Variants of a minibinder against an aminoglycoside phosphotransferase family protein

The target was an aminoglycoside phosphotransferase family protein from Actinomycetes, possibly a single domain of it. Its binding site comprised one face of a helix, a neighboring strand and several loops.

Target sequence: MISTGGPDGRAGIDTALVKRLIAAQFPRWAHLPVVPVAVDGWDNRTYRLGEDKTVRLPTAAGYAPAVGKECDWLPGETASPEGIDDMRQFAADVAGFMLALQRCDATGGPAAGAQSAYRGASPAHYDDETHRCIEALGSRIDSERATEVWRAALASGYRGEPVWFHGDLSGNNLLVDGGELSAVIDFGTSGVGDPACDLTIAWTLFRAESREVFRRTVGQDDGTWARARGWALWKSALTVANCPDPEDELVAIHLHVINEVLADHERLT

Starting binder, 80 residues: PSLTMEELRELYQEAENVDLDEPGVAEKLKAVIELLREVLAEDDDDSEEGKIFRQRANALWAMLYNKLAFWLERQEKRGR

Computed backbone of the complex, before any changes:
Amino acid sequence: MISTGGPDGRAGIDTALVKRLIAAQFPRWAHLPVVPVAVDGWDNRTYRLGEDKTVRLPTAAGYAPAVGKECDWLPGETASPEGIDDMRQFAADVAGFMLALQRCDATGGPAAGAQSAYRGASPAHYDDETHRCIEALGSRIDSERATEVWRAALASGYRGEPVWFHGDLSGNNLLVDGGELSAVIDFGTSGVGDPACDLTIAWTLFRAESREVFRRTVGQDDGTWARARGWALWKSALTVANCPDPEDELVAIHLHVINEVLADHERLT
Amino acid sequence: PSLTMEELRELYQEAENVDLDEPGVAEKLKAVIELLREVLAEDDDDSEEGKIFRQRANALWAMLYNKLAFWLERQEKRGR
């Protein structure tokens, strides 16, 4: 018997349970992959079912998943260079989205803070963690240059009007359909504040010409780019430091991001 | 205006699944954005339930602005 009361009503709901409920109630869809979706919903657990369906389970336990008209679809694949027809155009499209977001009315919006995991606020919140991660990475990165990037990020203050930011703008949160940007997802760290956190995609997805298209299209001042380098450095250094296997592909990917960030800093100083 | 937690949840589900190619979608997004602005401006419930409600309303507001921004960018691209 599954309890329907209290704040822990989500206990016991997981992907295996969702698969069993789908198989029992919608057998024609039992073969579809069930994947958790990172949705900021306190009362709901959301799962992707196959390529074009979403299943929602309330936090109260003990009832069947809703599929069909309540289970909508998000077509496309997460963004990667292999799935994108024109990386330069894609960079322009993402920059255009970011600029459109910044132009929206920010009055009364949720200020950056703990609810945004400090996206939109100063990266200084992560100062101790960044230094620990740089130390842990040791000679795997240019520690002196990484420290310089971090210092420059902290020395730069955002003086502009607070604007809307996505908070987690990355290839994983961009969907590509037909080779083009089709959706932006995962708004759990969005808010109003400093947009620098949304620029890290310049190093995590774009390269060479596409990065330059992104930079020119999105603009932003040098201080905002300095803070963006800090955000990218922190996240990638943390990812590498937390990965137990140094041969993991994830390590190589994030060391590359760090090196691109350090090279970008060196070019501009 | 006022919203219950259930009404807020229903709006959240609708917004997650909005068809950005639907005629009039931008007006629908803006209307819900403005409703939330009014609701949040008048909300002074400091209970735990009130804090949860405001957290959820702000999350929906952020999602709506992101979707509106994406729609606006697509219109600018199409207009060229």

All structures and binding outcomes described here were computed, not measured.

At the start, the binder's third helix lay across the site. Its Ala69 and Phe70 met a hydrophobic patch around target Phe97, while Trp61, Ala62 and Tyr65 faced the loops bearing target Gly108 and Trp164. Salt bridges linked binder Arg37, Glu76 and Lys77 to the target as well. Each candidate carried one edit to the incumbent, the best design so far, initially the starting binder.

1. Arg56→Met, in the binder's third helix, gave a large predicted loss. Arginine had rested against target Trp42, whereas methionine touched target Phe187 and the binder adopted a different pose. The new hydrophobic contact apparently did not compensate for the rearrangement, and the starting design remained the incumbent.

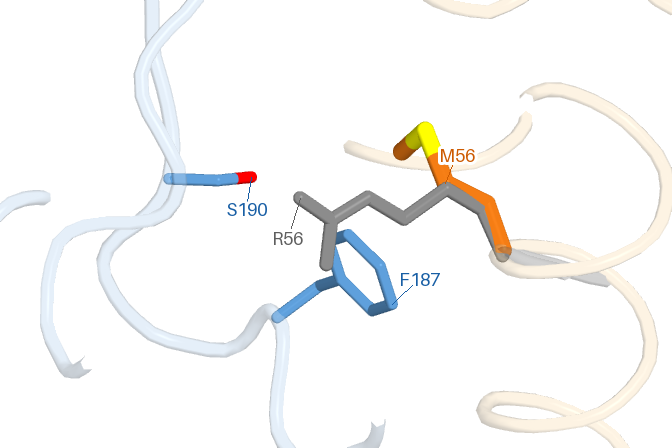
Arg56→Met near target Phe187 and Ser190, with the old binder laid onto the new pose, the old side chain gray, the new one orange and target residues blue. Only one of the repeated predictions is pictured each time, with dashes for its possible hydrogen bonds; some don't hold up in repeat predictions, and the text doesn't count them.

2. Arg56→Phe scored far below the incumbent. Like methionine, the ring exchanged target Trp42 for Phe187 in a different pose. Both side chains may have favored an alternative placement that suited the rest of the interface less well. The edit was dropped.

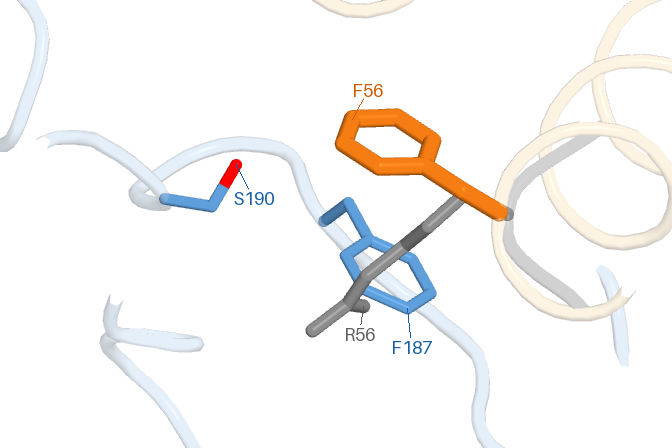
Arg56→Phe near target Phe187 and Ser190, with the old binder laid onto the new pose.

3. Lys77→Asn, near the end of the third helix, ranked lower. Lysine had formed salt bridges with target Asp93 and Glu180; the shorter, neutral asparagine made only a hydrogen bond to Asp93. A positive charge probably suited this acidic edge better, and lysine was retained.

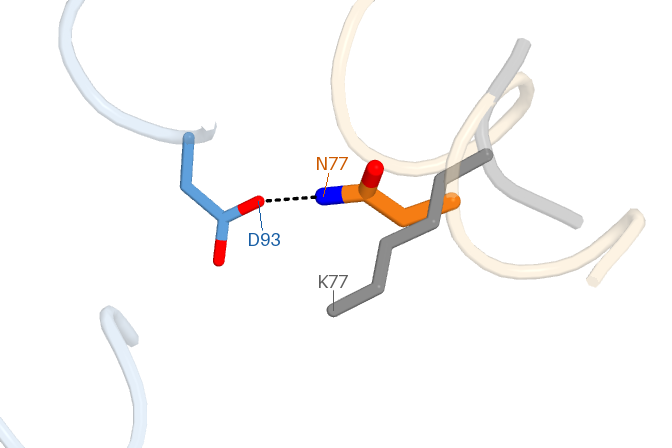
Lys77→Asn beside target Asp93, with the old binder superposed on the new pose.

4. Trp61→Tyr, in the third helix, produced a large predicted gain. Tryptophan had lain against target Gly108 and Gly109. Tyrosine kept those contacts, reached target Trp164 and hydrogen-bonded to the backbone of target Thr107. Glycines leave a loop's backbone accessible, so a flat ring tipped with a hydroxyl plausibly matched both its shape and its polarity. This candidate became the incumbent.

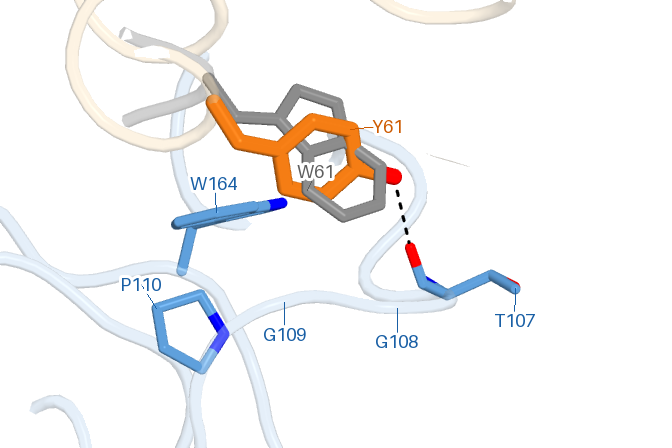
Trp61→Tyr with target Thr107, Gly108, Gly109, Pro110 and Trp164.

5. With Met63→Lys, the candidate was expected to be a much weaker binder. This third-helix position gave up hydrophobic contact with target Phe187 for a salt bridge to target Asp186. The pose shifted, and binder Asn17 lost touch with target Asp72. The charge pair seemed a poor exchange for the original packing, so methionine stayed.

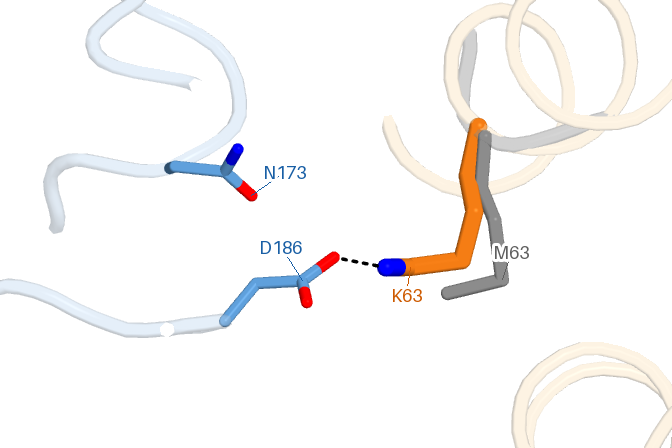
Met63→Lys near target Asn173 and Asp186, with the old binder laid onto the new pose.

6. Glu73→Trp, in the third helix, scored above the incumbent. Glutamate had held a negative charge close to target Asp93. Tryptophan still covered target Asp93, Gly96 and Phe97 and extended to Leu181, although binder Lys77 lost its salt bridge to target Glu180. Relief of repulsion and added hydrophobic packing may both have helped. The edit was carried forward alongside Tyr61.

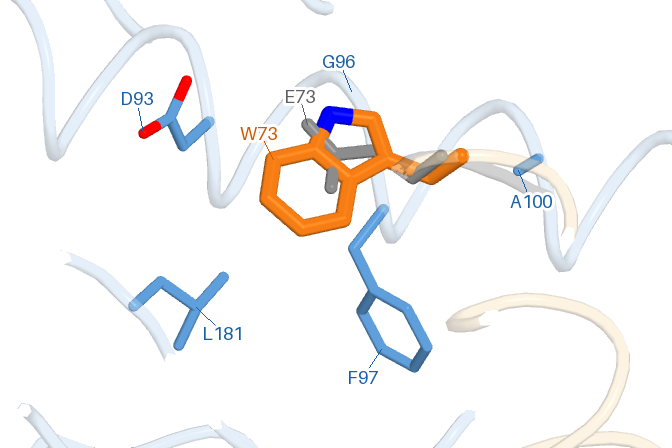
Glu73→Trp with target Asp93, Gly96, Phe97, Ala100 and Leu181.

7. The predicted effect of Ala69→Met was strongly negative. Alanine's methyl group had nestled against Phe97, Ala100 and Leu101 of the target helix. The variant could not be placed reliably, leaving its contacts unknown. Most likely the two helices sat too close to admit a longer side chain. Alanine was kept.

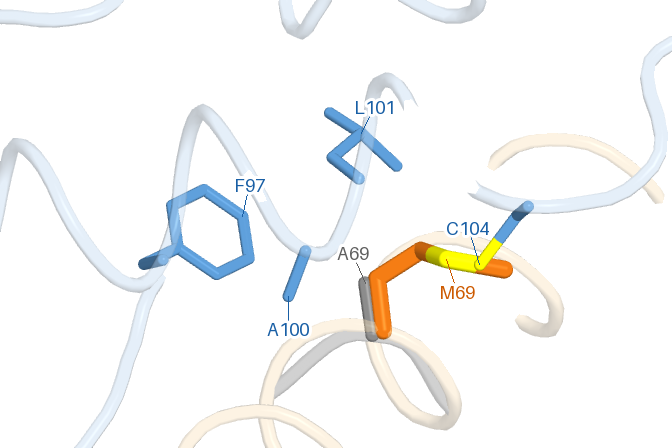
Ala69→Met near target Phe97, Ala100, Leu101 and Cys104, with the variant laid onto the earlier design's pose.

8. Ala59→Arg, in the third helix, ranked about level with the incumbent. Alanine had made no consistent contact with the target, and arginine reached target Val39 without forming a salt bridge. This peripheral touch apparently added little, and the edit was not adopted.

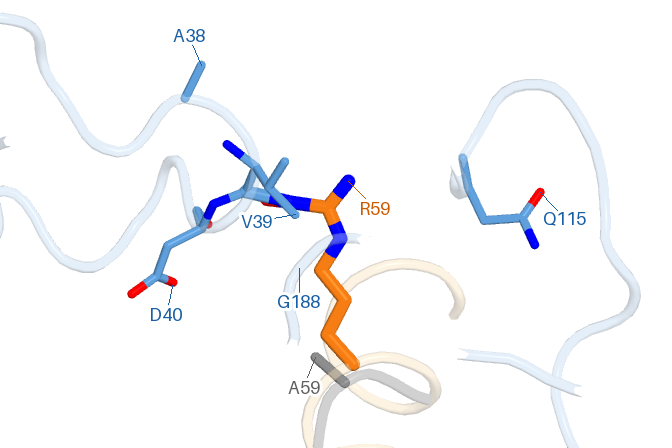
Ala59→Arg with target Ala38, Val39, Asp40, Gln115 and Gly188.

9. Gln13→Met, in the first helix, brought no clear predicted change. Glutamine had touched target Arg56 in the starting model but had no regular partner in the incumbent. Methionine met target Thr59, away from the main patch, where a lone contact seemed to count for little. Glutamine remained.

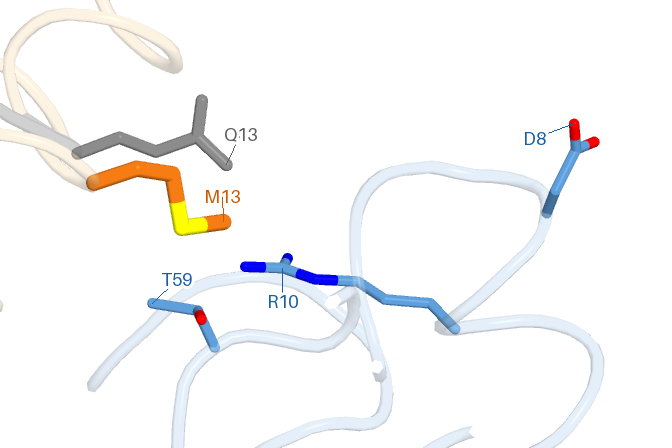
Gln13→Met with target Asp8, Arg10 and Thr59.

10. Arg37→Lys, in the second helix, scored about the same as the incumbent. Lysine preserved the salt bridge to target Asp105 but lacked arginine's contact with target Thr107. This suggested that the charge mattered more than the shape carrying it. The incumbent kept its arginine.

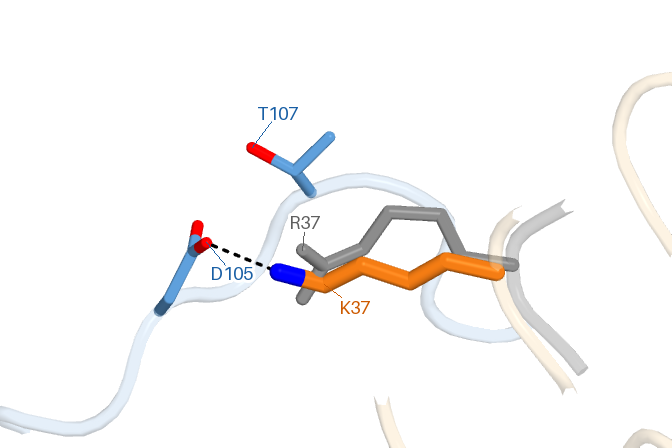
Arg37→Lys beside target Asp105 and Thr107.

11. For Arg56→Leu, the predicted effect was neutral, and the edit was set aside. Leucine found no stable partner, and target Trp42 lost contact with both this position and binder Tyr12. Arginine's packing there thus looked dispensable in this incumbent. The earlier losses with methionine and phenylalanine may have reflected their altered poses, though those candidates also lacked Tyr61 and Trp73.

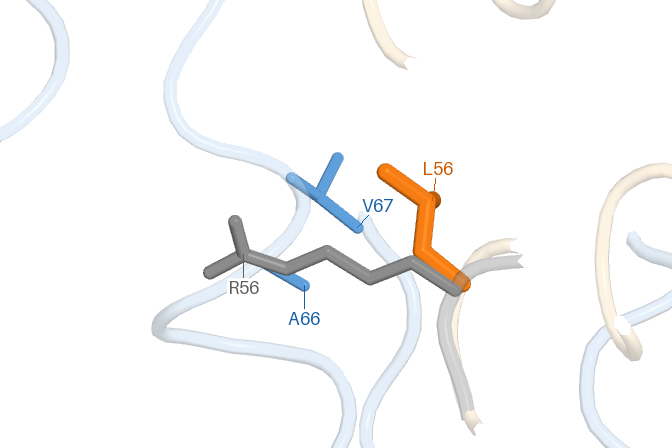
Arg56→Leu with target Ala66 and Val67, the old binder superposed on the new pose.

12. Leu8→Ser, in the first helix, led to a predicted loss. Leucine had leaned on target Trp42, while the small, polar serine made no lasting contact. The pose shifted, and binder Tyr12 also left Trp42. Since losing the Tyr12 contact had been tolerated in the previous candidate, the missing leucine packing or the shift was the likelier cause. Leucine stayed.

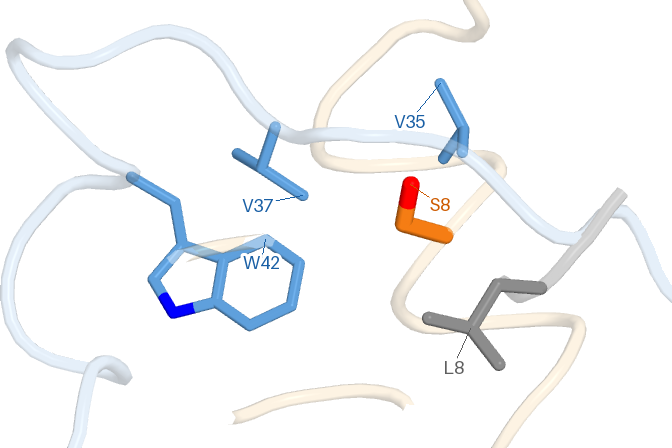
Leu8→Ser near target Val35, Val37 and Trp42, with the old binder laid onto the new pose.

13. Asn66→Phe, midway along the third helix, ranked lower and was dropped. Asparagine had touched target Leu101 and Phe187 and hydrogen-bonded to Ser190. Phenylalanine gave up that bond while adding target Phe97, Phe165, His166 and Val184. Meanwhile binder Ala62, Ala69 and Phe70 lost contact with target Ser190, Ala100 and Val184, respectively. The bulky ring appeared to gain its packing at its neighbors' expense.

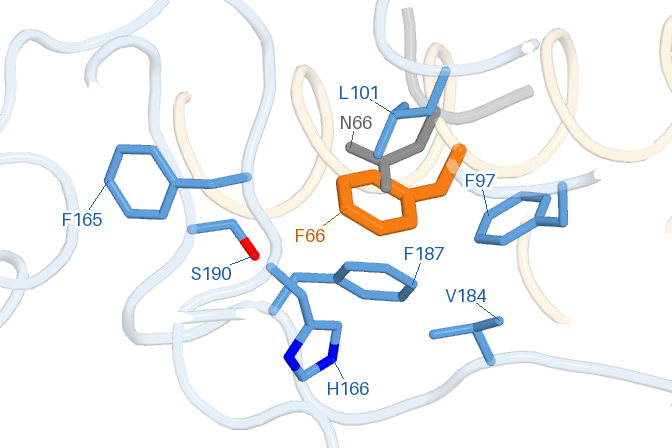
Asn66→Phe among target Phe97, Leu101, Phe165, His166, Val184, Phe187 and Ser190.

14. Asn66→Lys was expected to give a weaker binder. Lysine still hydrogen-bonded to target Ser190 and added a salt bridge to Asp186, but it left Phe187 and the pose shifted. Binder Tyr12 separated from target Trp42, and binder Ala62 from target Ser190. Both replacements at position 66 had disturbed Ala62, suggesting that asparagine's compact fit mattered beyond its hydrogen bond. It was retained.

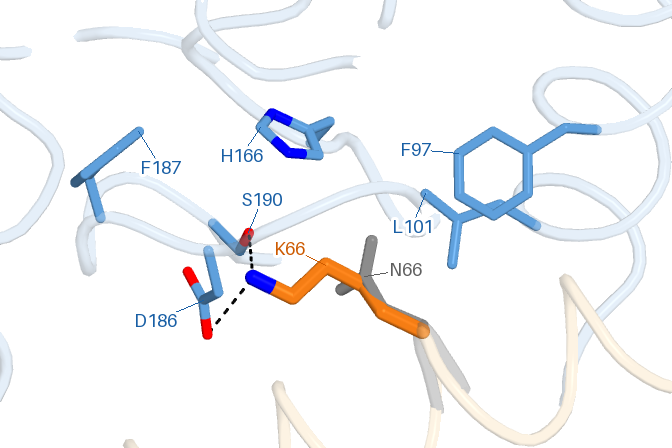
Asn66→Lys among target Phe97, Leu101, His166, Asp186, Phe187 and Ser190.

15. Tyr65→Val, in the third helix, ranked roughly even with the incumbent. Valine kept tyrosine's contacts with target Cys104 and Trp164 but not Asp105. Binder Arg37 gained packing against target Asp105 and a hydrogen bond to its backbone, and binder Tyr12 gained a hydrogen bond to target Asp40. These adjustments may have offset the missing ring. The incumbent was unchanged.

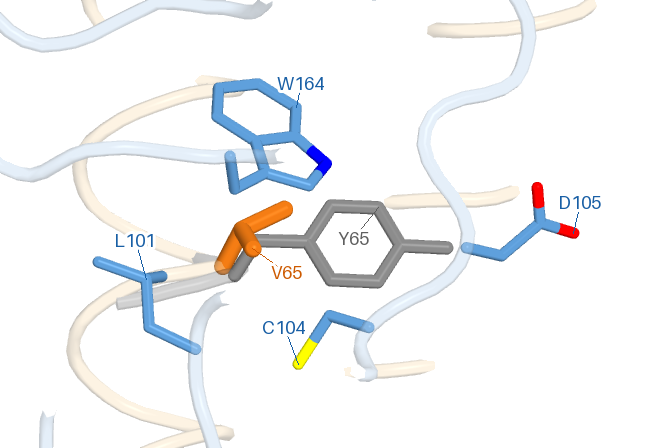
Tyr65→Val with target Leu101, Cys104, Asp105 and Trp164.

The best design overall combined Trp61→Tyr and Glu73→Trp. It ranked far higher than the start, and its interface was predicted with confidence.

Final binder: PSLTMEELRELYQEAENVDLDEPGVAEKLKAVIELLREVLAEDDDDSEEGKIFRQRANALYAMLYNKLAFWLWRQEKRGR

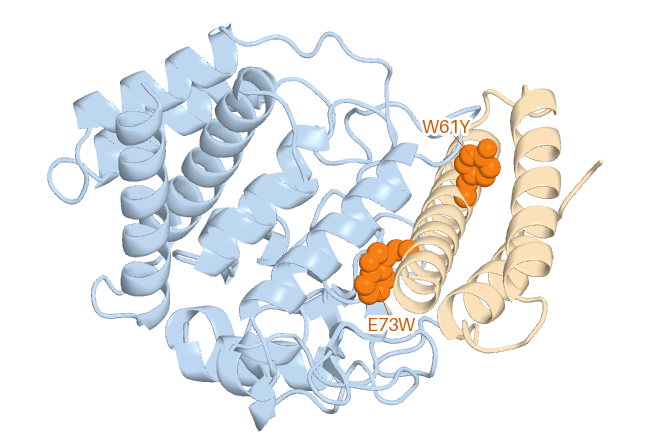
The whole final complex, with the target pale blue, the binder pale orange and the edited side chains, Tyr61 and Trp73, as orange spheres.

Against this target, the predictions favored a closely seated third helix with an aromatic residue toward each end of its contact face: Tyr61, offering a hydroxyl to the target's glycine loop, and Trp73, covering the surface around target Phe97 and Leu181. Between them they favored hydrophobic Met63 against target Phe187, compact, polar Asn66 at target Ser190, and small Ala69 against the target helix. Binder Ala62 and Phe70 also lay in this core, and Glu76 paired with target Arg103, but none of these was varied.

Around the edges, the predictions favored hydrophobic Leu8 at target Trp42 and positive Lys77 near target Asp93. Either arginine or lysine served at binder position 37, and either tyrosine or valine at 65, while new contacts from 13 and 59 brought no clear benefit. They disfavored extra bulk at 66 or 69, an acidic side chain at 73, and edits that bought a local contact while displacing the binder, as with methionine or phenylalanine at 56 and the lysines that reached target Asp186.